# Mutations at the interface between a nanobody and BilS

The target was BilS, a flavodoxin family protein from *Neglectibacter timonensis*, possibly represented here by a single domain: MKAYKYSIVYSSRTGNTEFLARAIREALPQESCEYFGPAERRALKSSLLFIGFWTDKGACDSDTSLFLNAVHNKRIFLFGTAGFSGNDSYYEAILTQVKELIDPSNRILGAFLCQGKMPAPVRRRYEELLRQNPGDSKVRQLLENFDRAADHPNAADCEALLRCVEQALKKF

The starting binder was a nanobody (VHH): QVQLQESGGGLVQAGGSLRLSCVASGRTDDLYNFVWFRQAPGKERKFVAAIRDGGTYYAESVKGRFTISRDNAKNTVHLQMNSLKPEDTAVYYCHSIDDLLPQVYWGKGTQVTVSS

The site combined a target loop carrying Lys57 and Gly58, a helical face running from Tyr90 to Leu101, and a patch around Arg125 and Tyr126. The nanobody initially met it with all three CDR loops and the framework residues Phe37 and Phe47. Numbering is sequential along each chain and follows no antibody scheme.

All structures and binding effects described here were computed, and none was measured in a laboratory. A script chose the nanobody mutations, and each candidate was compared with the working design, the best found up to that point.

## Asp29Glu

Asp29Glu, in CDR1, greatly increased predicted affinity and gave the new working design. Neither side chain touched the target consistently. Elsewhere, binder Pro102 gained contact with target Leu142, while binder Asp99 lost a hydrogen bond and neared target Asp56. These shifts did not explain so large a gain.

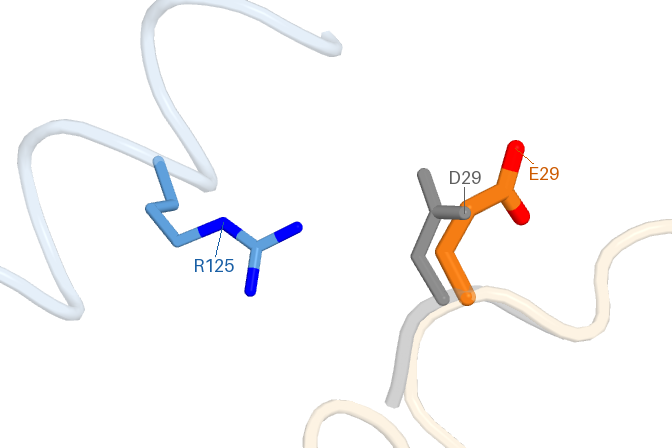
Asp29Glu near target Arg125, with the old side chain in gray, the new one in orange and the target in blue. Here and below, any dashes link polar atoms that lie close in one sampled model; the description keeps to bonds found in a majority of the models.

## Asp99Glu

With Asp99Glu in CDR3, the candidate scored far below the working design and was discarded. The aspartate had hydrogen-bonded to the backbone of target Lys57, close to the similarly charged target Asp56. The glutamate could not be placed reliably, leaving the cause uncertain.

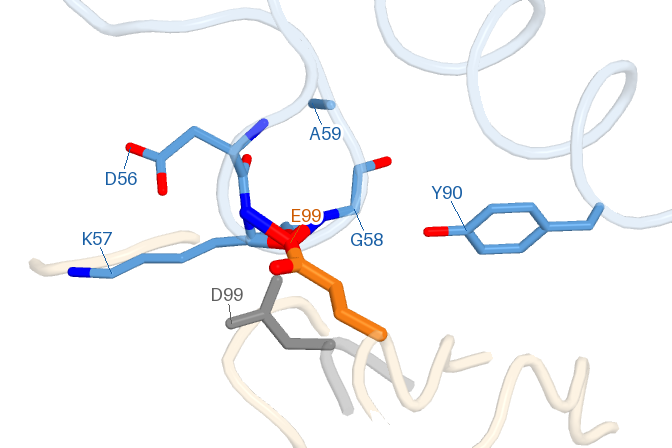
Asp99Glu with target Asp56, Lys57 and Gly58.

## Asp99Ser and Val104Thr

Asp99Ser and Val104Thr together were predicted to destabilize the complex and were dropped. Serine removed the charge near target Asp56 but gave up the backbone hydrogen bond to target Lys57. The more polar threonine only grazed target Tyr90 and Ala93, against which valine had packed. Either CDR3 loss could have outweighed a new salt bridge from binder Glu29 to target Arg125.

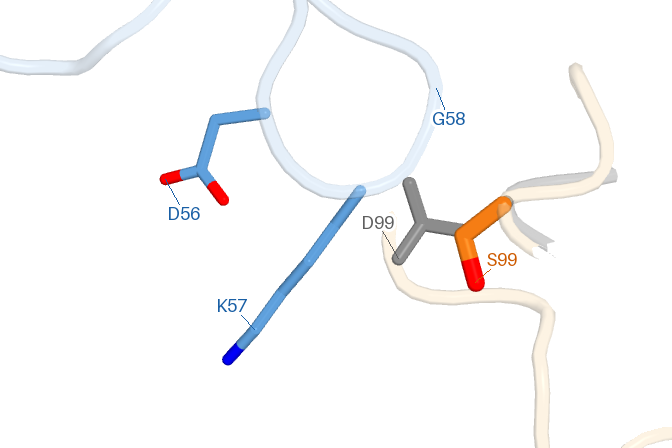
Asp99Ser beside target Asp56, Lys57 and Gly58.

## Leu100Phe and Pro102Gly

The CDR3 pair Leu100Phe and Pro102Gly was predicted to bind better, and both entered the working design. Phenylalanine kept leucine's contacts with target Arg125 and Tyr126 and extended to Val122 and Leu129, while glycine largely surrendered proline's packing on target Phe84 and Leu142. Broader hydrophobic coverage was a plausible benefit, although the two contributions could not be separated.

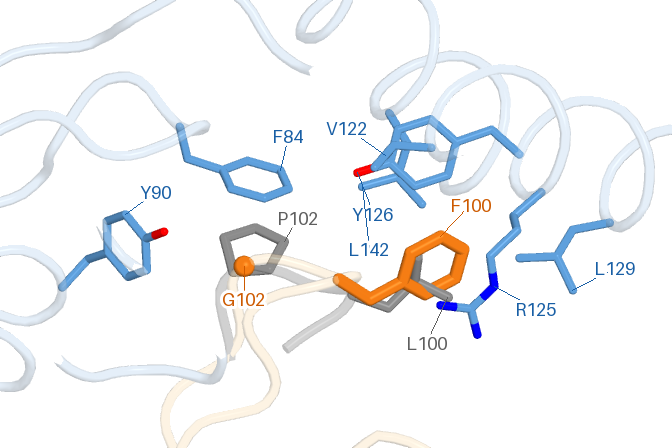
Leu100Phe and Pro102Gly among target Phe84, Val122, Arg125, Tyr126, Leu129 and Leu142.

## Asp30Phe and Gly102Val

Predicted affinity decreased sharply with Asp30Phe and Gly102Val, and neither was kept. In CDR1, a salt bridge to target Arg125 gave way to simple packing. Valine added contacts with target Phe84, Tyr90 and Leu142, but the lost charge pair, the lost flexibility of glycine, or both may have cost more.

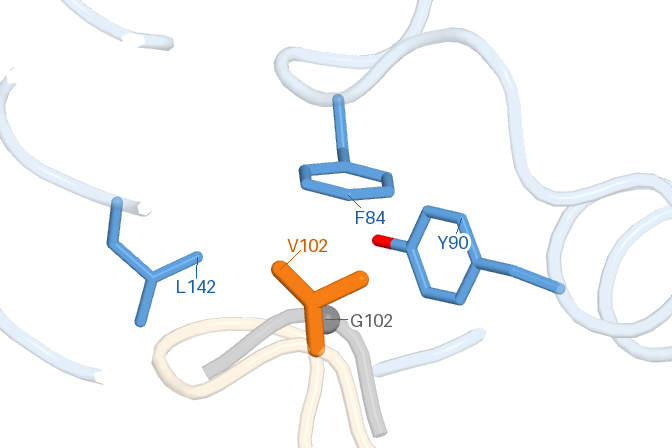
Gly102Val with target Phe84, Tyr90 and Leu142.

## His95Thr

His95Thr, at the base of CDR3, left predicted affinity essentially unchanged and was not adopted. Histidine had only brushed target Ala93 and Gln97, so threonine's lack of steady contact probably sacrificed little.

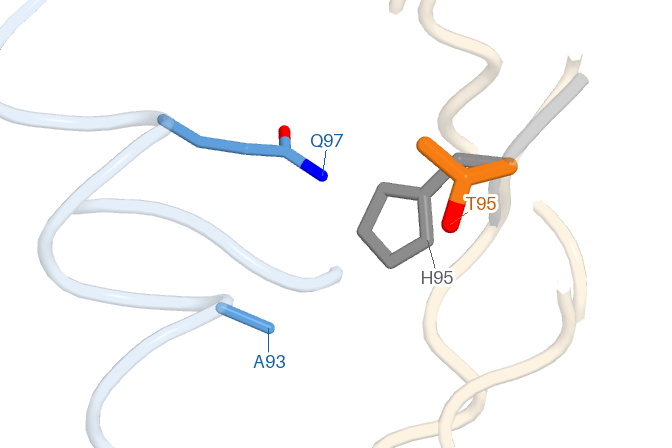
His95Thr near target Ala93 and Gln97.

## Arg27Tyr, Ile97Tyr and Gly102Phe

Combining Arg27Tyr, Ile97Tyr and Gly102Phe had a strongly negative predicted effect, so the working design stood. In CDR1, Tyr27 replaced a like-charge approach to target Arg125 with a hydrogen bond. Binder Phe102 reached target residues including Phe84 and Met118, and binder Tyr97 exchanged target Ile94 for Tyr90. Two new rings may have crowded CDR3, but no single mutation could be blamed.

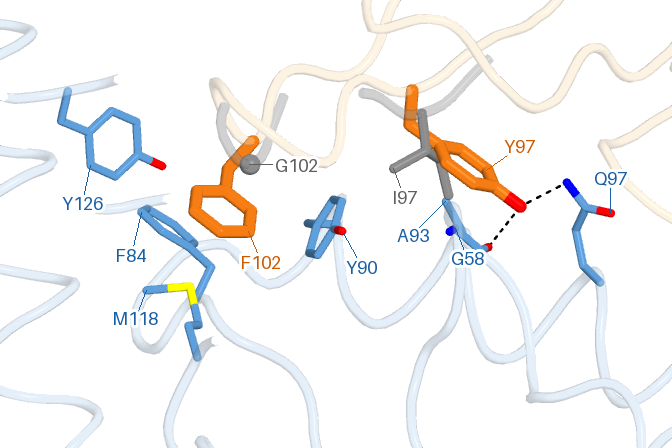
Ile97Tyr and Gly102Phe with target Gly58, Phe84, Tyr90, Ala93 and Met118.

## Leu101Phe

The Leu101Phe candidate scored level with the working design, which was retained. This CDR3 leucine had lightly touched target Phe84 and Leu142, whereas phenylalanine packed against Leu129 and Leu142. The added hydrophobic contact brought no evident benefit.

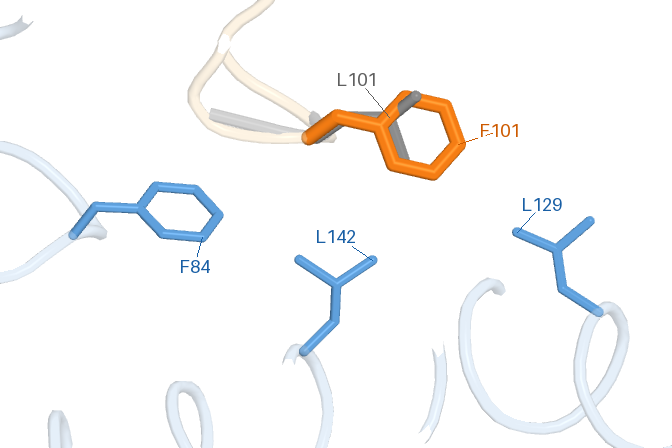
Leu101Phe near target Phe84, Leu129 and Leu142.

## Ile97Ala

Ile97Ala was predicted to bind much worse and was rejected. The CDR3 isoleucine had nestled against target Gly58, Ala93 and Ile94, while alanine merely grazed Tyr90. Binder Val104 also lost contact with target Ala93. A methyl group was probably too small to fill this space between loop and helix.

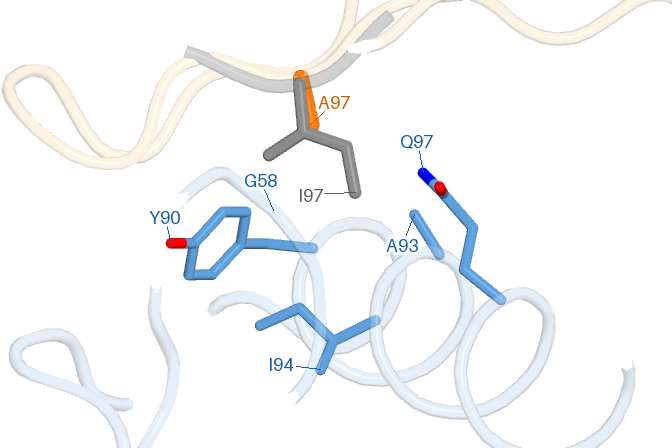
Ile97Ala with target Gly58, Tyr90, Ala93 and Ile94.

## Phe100Gln

Phe100Gln lowered predicted affinity, so phenylalanine stayed. The binder's backbone hydrogen bond to target Tyr126 survived, but packing against target Val122, Arg125, Tyr126 and Leu129 disappeared. This suggested that the patch rewarded a large nonpolar side chain, which a polar amide could not replace.

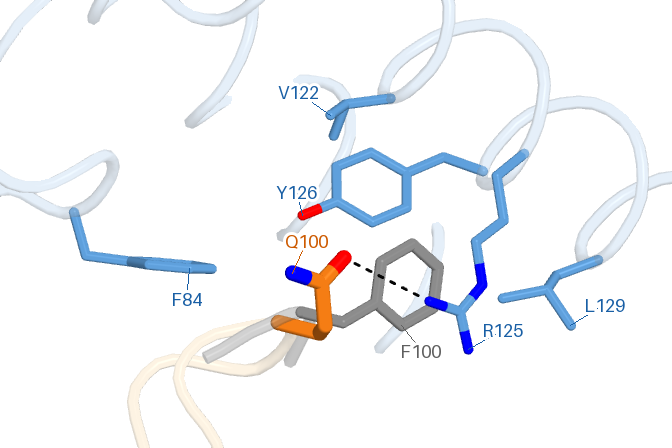
Phe100Gln with target Val122, Arg125, Tyr126 and Leu129.

## Ile97Phe

A large predicted destabilization followed Ile97Phe, which was discarded. The ring still met target Gly58 and Ile94 but traded Ala93 for Tyr90, and binder Asp99 lost its hydrogen bond to that tyrosine. Alongside the alanine result, this implied that shape mattered as well as hydrophobicity.

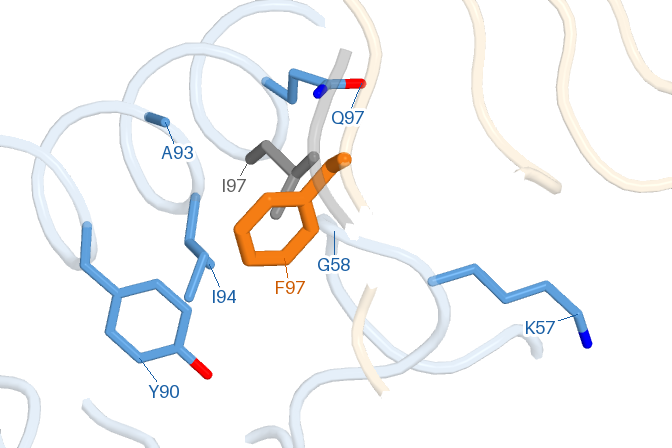
Ile97Phe among target Gly58, Tyr90, Ala93 and Ile94.

## Gly102Arg

Gly102Arg scored below the working design and was set aside. Arginine packed against target Phe84 and Tyr90, which glycine had scarcely reached, and hydrogen-bonded to the backbone of target Ser85. Binder Arg52, however, lost a hydrogen bond to target Gln97. Every replacement of this glycine had added contacts in a poorer candidate, perhaps reflecting a loop conformation that favored glycine, though only arginine was tested alone.

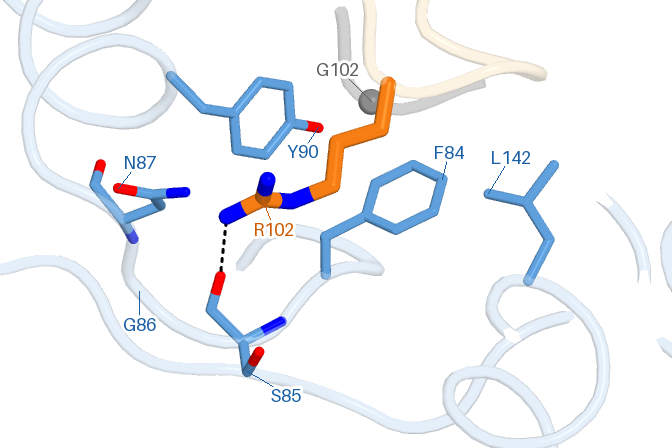
Gly102Arg beside target Phe84, Ser85 and Tyr90.

## Asp53Asn

The predicted effect of Asp53Asn, in CDR2, was neutral, and aspartate remained. Its salt bridge to target Lys57 dwindled to a marginal contact with asparagine, suggesting that this charge pair contributed little.

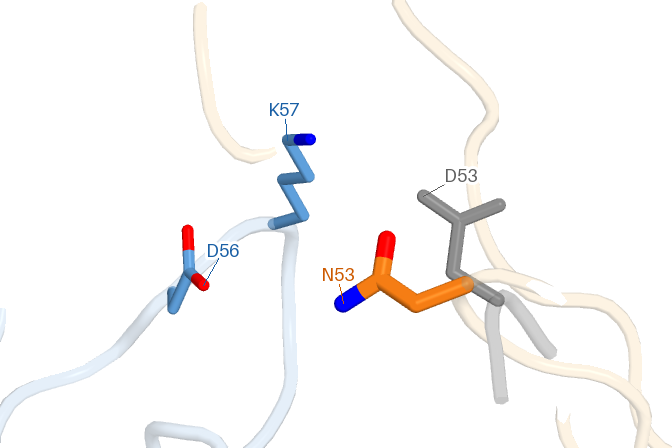
Asp53Asn near target Asp56 and Lys57.

## Ile97Val

Ile97Val was predicted to bind about as well as the working design, which kept isoleucine. Valine retained target Gly58 and met Tyr90 in place of Ala93 and Ile94. A medium-sized, branched aliphatic side chain apparently sufficed where alanine and phenylalanine had not.

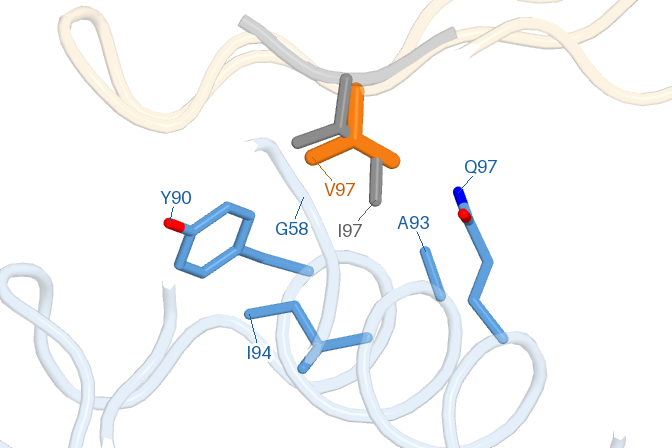
Ile97Val with target Gly58, Tyr90, Ala93 and Ile94.

## Gly55Arg

Predicted affinity increased with Gly55Arg in CDR2, and this candidate became the working design. Neither residue made steady contact with the target. Binder Arg52 and Asp53 now packed against target Lys57, and binder Asp99 hydrogen-bonded to its backbone, while some other contacts were lost. An indirect effect on the loop was possible, but the contacts did not establish a cause.

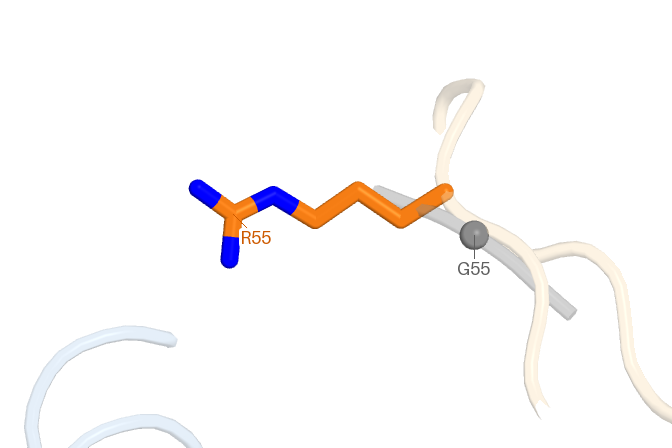
Gly55Arg, with no target residue near enough to be drawn.

## Val35Phe, Arg52Gln and Tyr57Pro

Val35Phe, Arg52Gln and Tyr57Pro were jointly predicted to destabilize the complex and were not retained. Position 35 in CDR1 still packed against target Gln97. In CDR2, glutamine lost arginine's packing on target Lys57 and Ala59, and proline lost tyrosine's on target Leu101. Binder Asn33 also lost its hydrogen bond to target Gln97. A general loosening of CDR2 was a plausible cause.

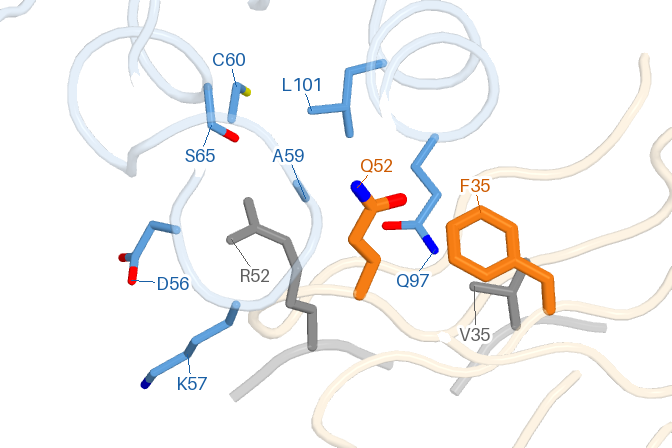
Arg52Gln and Val35Phe with target Lys57, Ala59, Gln97 and Leu101.

## Asn33Asp

Asn33Asp, in CDR1, was predicted to bind worse, so asparagine was kept. Aspartate preserved the hydrogen bond to target Gln97 but lost both the packing on target Lys57 and the hydrogen bond to its backbone. Binder Asp53 and Asp99 also lost contacts there. Asparagine's amide can donate a hydrogen bond to a backbone carbonyl, whereas a carboxylate cannot, which probably contributed.

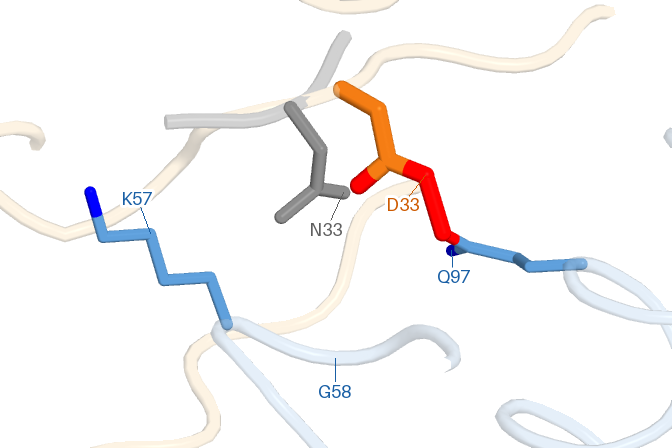
Asn33Asp with target Lys57, Gly58 and Gln97.

## Tyr32His, Tyr57Lys and Asp99Glu

The candidate carrying Tyr32His, Tyr57Lys and Asp99Glu scored above the working design and replaced it. Binder His32 in CDR1 and binder Lys57 in CDR2 preserved the tyrosines' packing on target Lys57 and Leu101, respectively. Binder Glu99 gave up a hydrogen bond to target Tyr90 but lay along target Thr55 to Lys57, hydrogen-bonding to the backbone of Asp56, Lys57 and Gly58 despite the nearby negative charge. Binder Arg52 regained its bond to target Gln97.

Asp99Glu alone had scored far lower in an earlier design. Its effect therefore seemed to depend on the surrounding sequence, and it could not be credited with this gain.

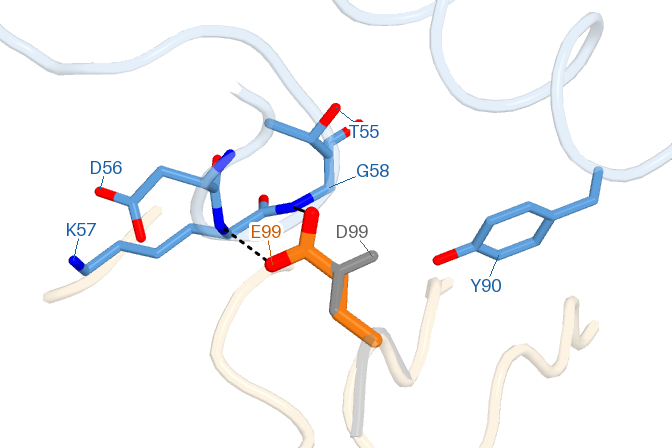
Asp99Glu along target Thr55, Asp56, Lys57 and Gly58.

## The resulting design

The best design carried Asp29Glu, Tyr32His, Gly55Arg, Tyr57Lys, Asp99Glu, Leu100Phe and Pro102Gly. It scored far above the starting nanobody, and its interface was modelled with confidence.

Its sequence was: QVQLQESGGGLVQAGGSLRLSCVASGRTEDLHNFVWFRQAPGKERKFVAAIRDGRTKYAESVKGRFTISRDNAKNTVHLQMNSLKPEDTAVYYCHSIDEFLGQVYWGKGTQVTVSS

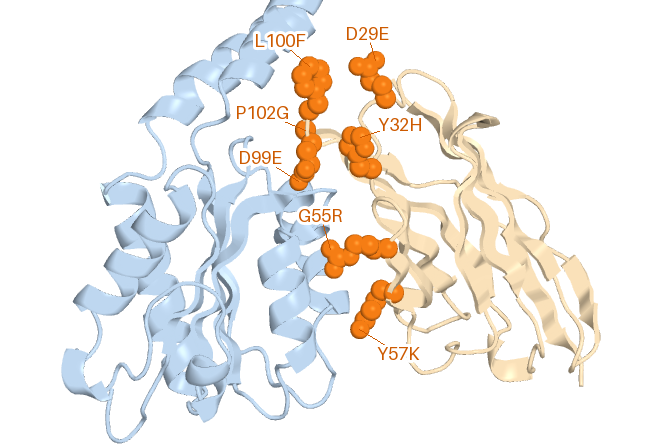
The whole complex, with BilS in pale blue, the nanobody in pale orange and side chains differing from the start as orange spheres.

## What BilS wants from a binder

The predictions favored two hydrophobic anchors in CDR3: isoleucine or valine at binder position 97, between target Gly58 and the helix bearing Ala93, and phenylalanine at position 100, against target Val122, Arg125, Tyr126 and Leu129. Binder Val104 covered target Tyr90 and Ala93, although it was never varied alone.

Polar partners suited the target loop around Lys57. The predictions preferred asparagine at binder position 33 and an acidic residue at 99, with the choice of aspartate or glutamate depending on context. Binder Glu29 and Asp30 paired with target Arg125 in the final model, and binder Arg52 with target Glu100, though these salt bridges were not individually tested. Glu29 and Arg55 each raised predicted affinity without steady contact when introduced, while binder positions 53, 95 and 101 tolerated the substitutions tried.

The predictions disfavored alanine or an aromatic ring at binder position 97, glutamine at 100, aspartate at 33 and a bulky replacement for Gly102. Additional contacts alone were an unreliable guide to predicted affinity.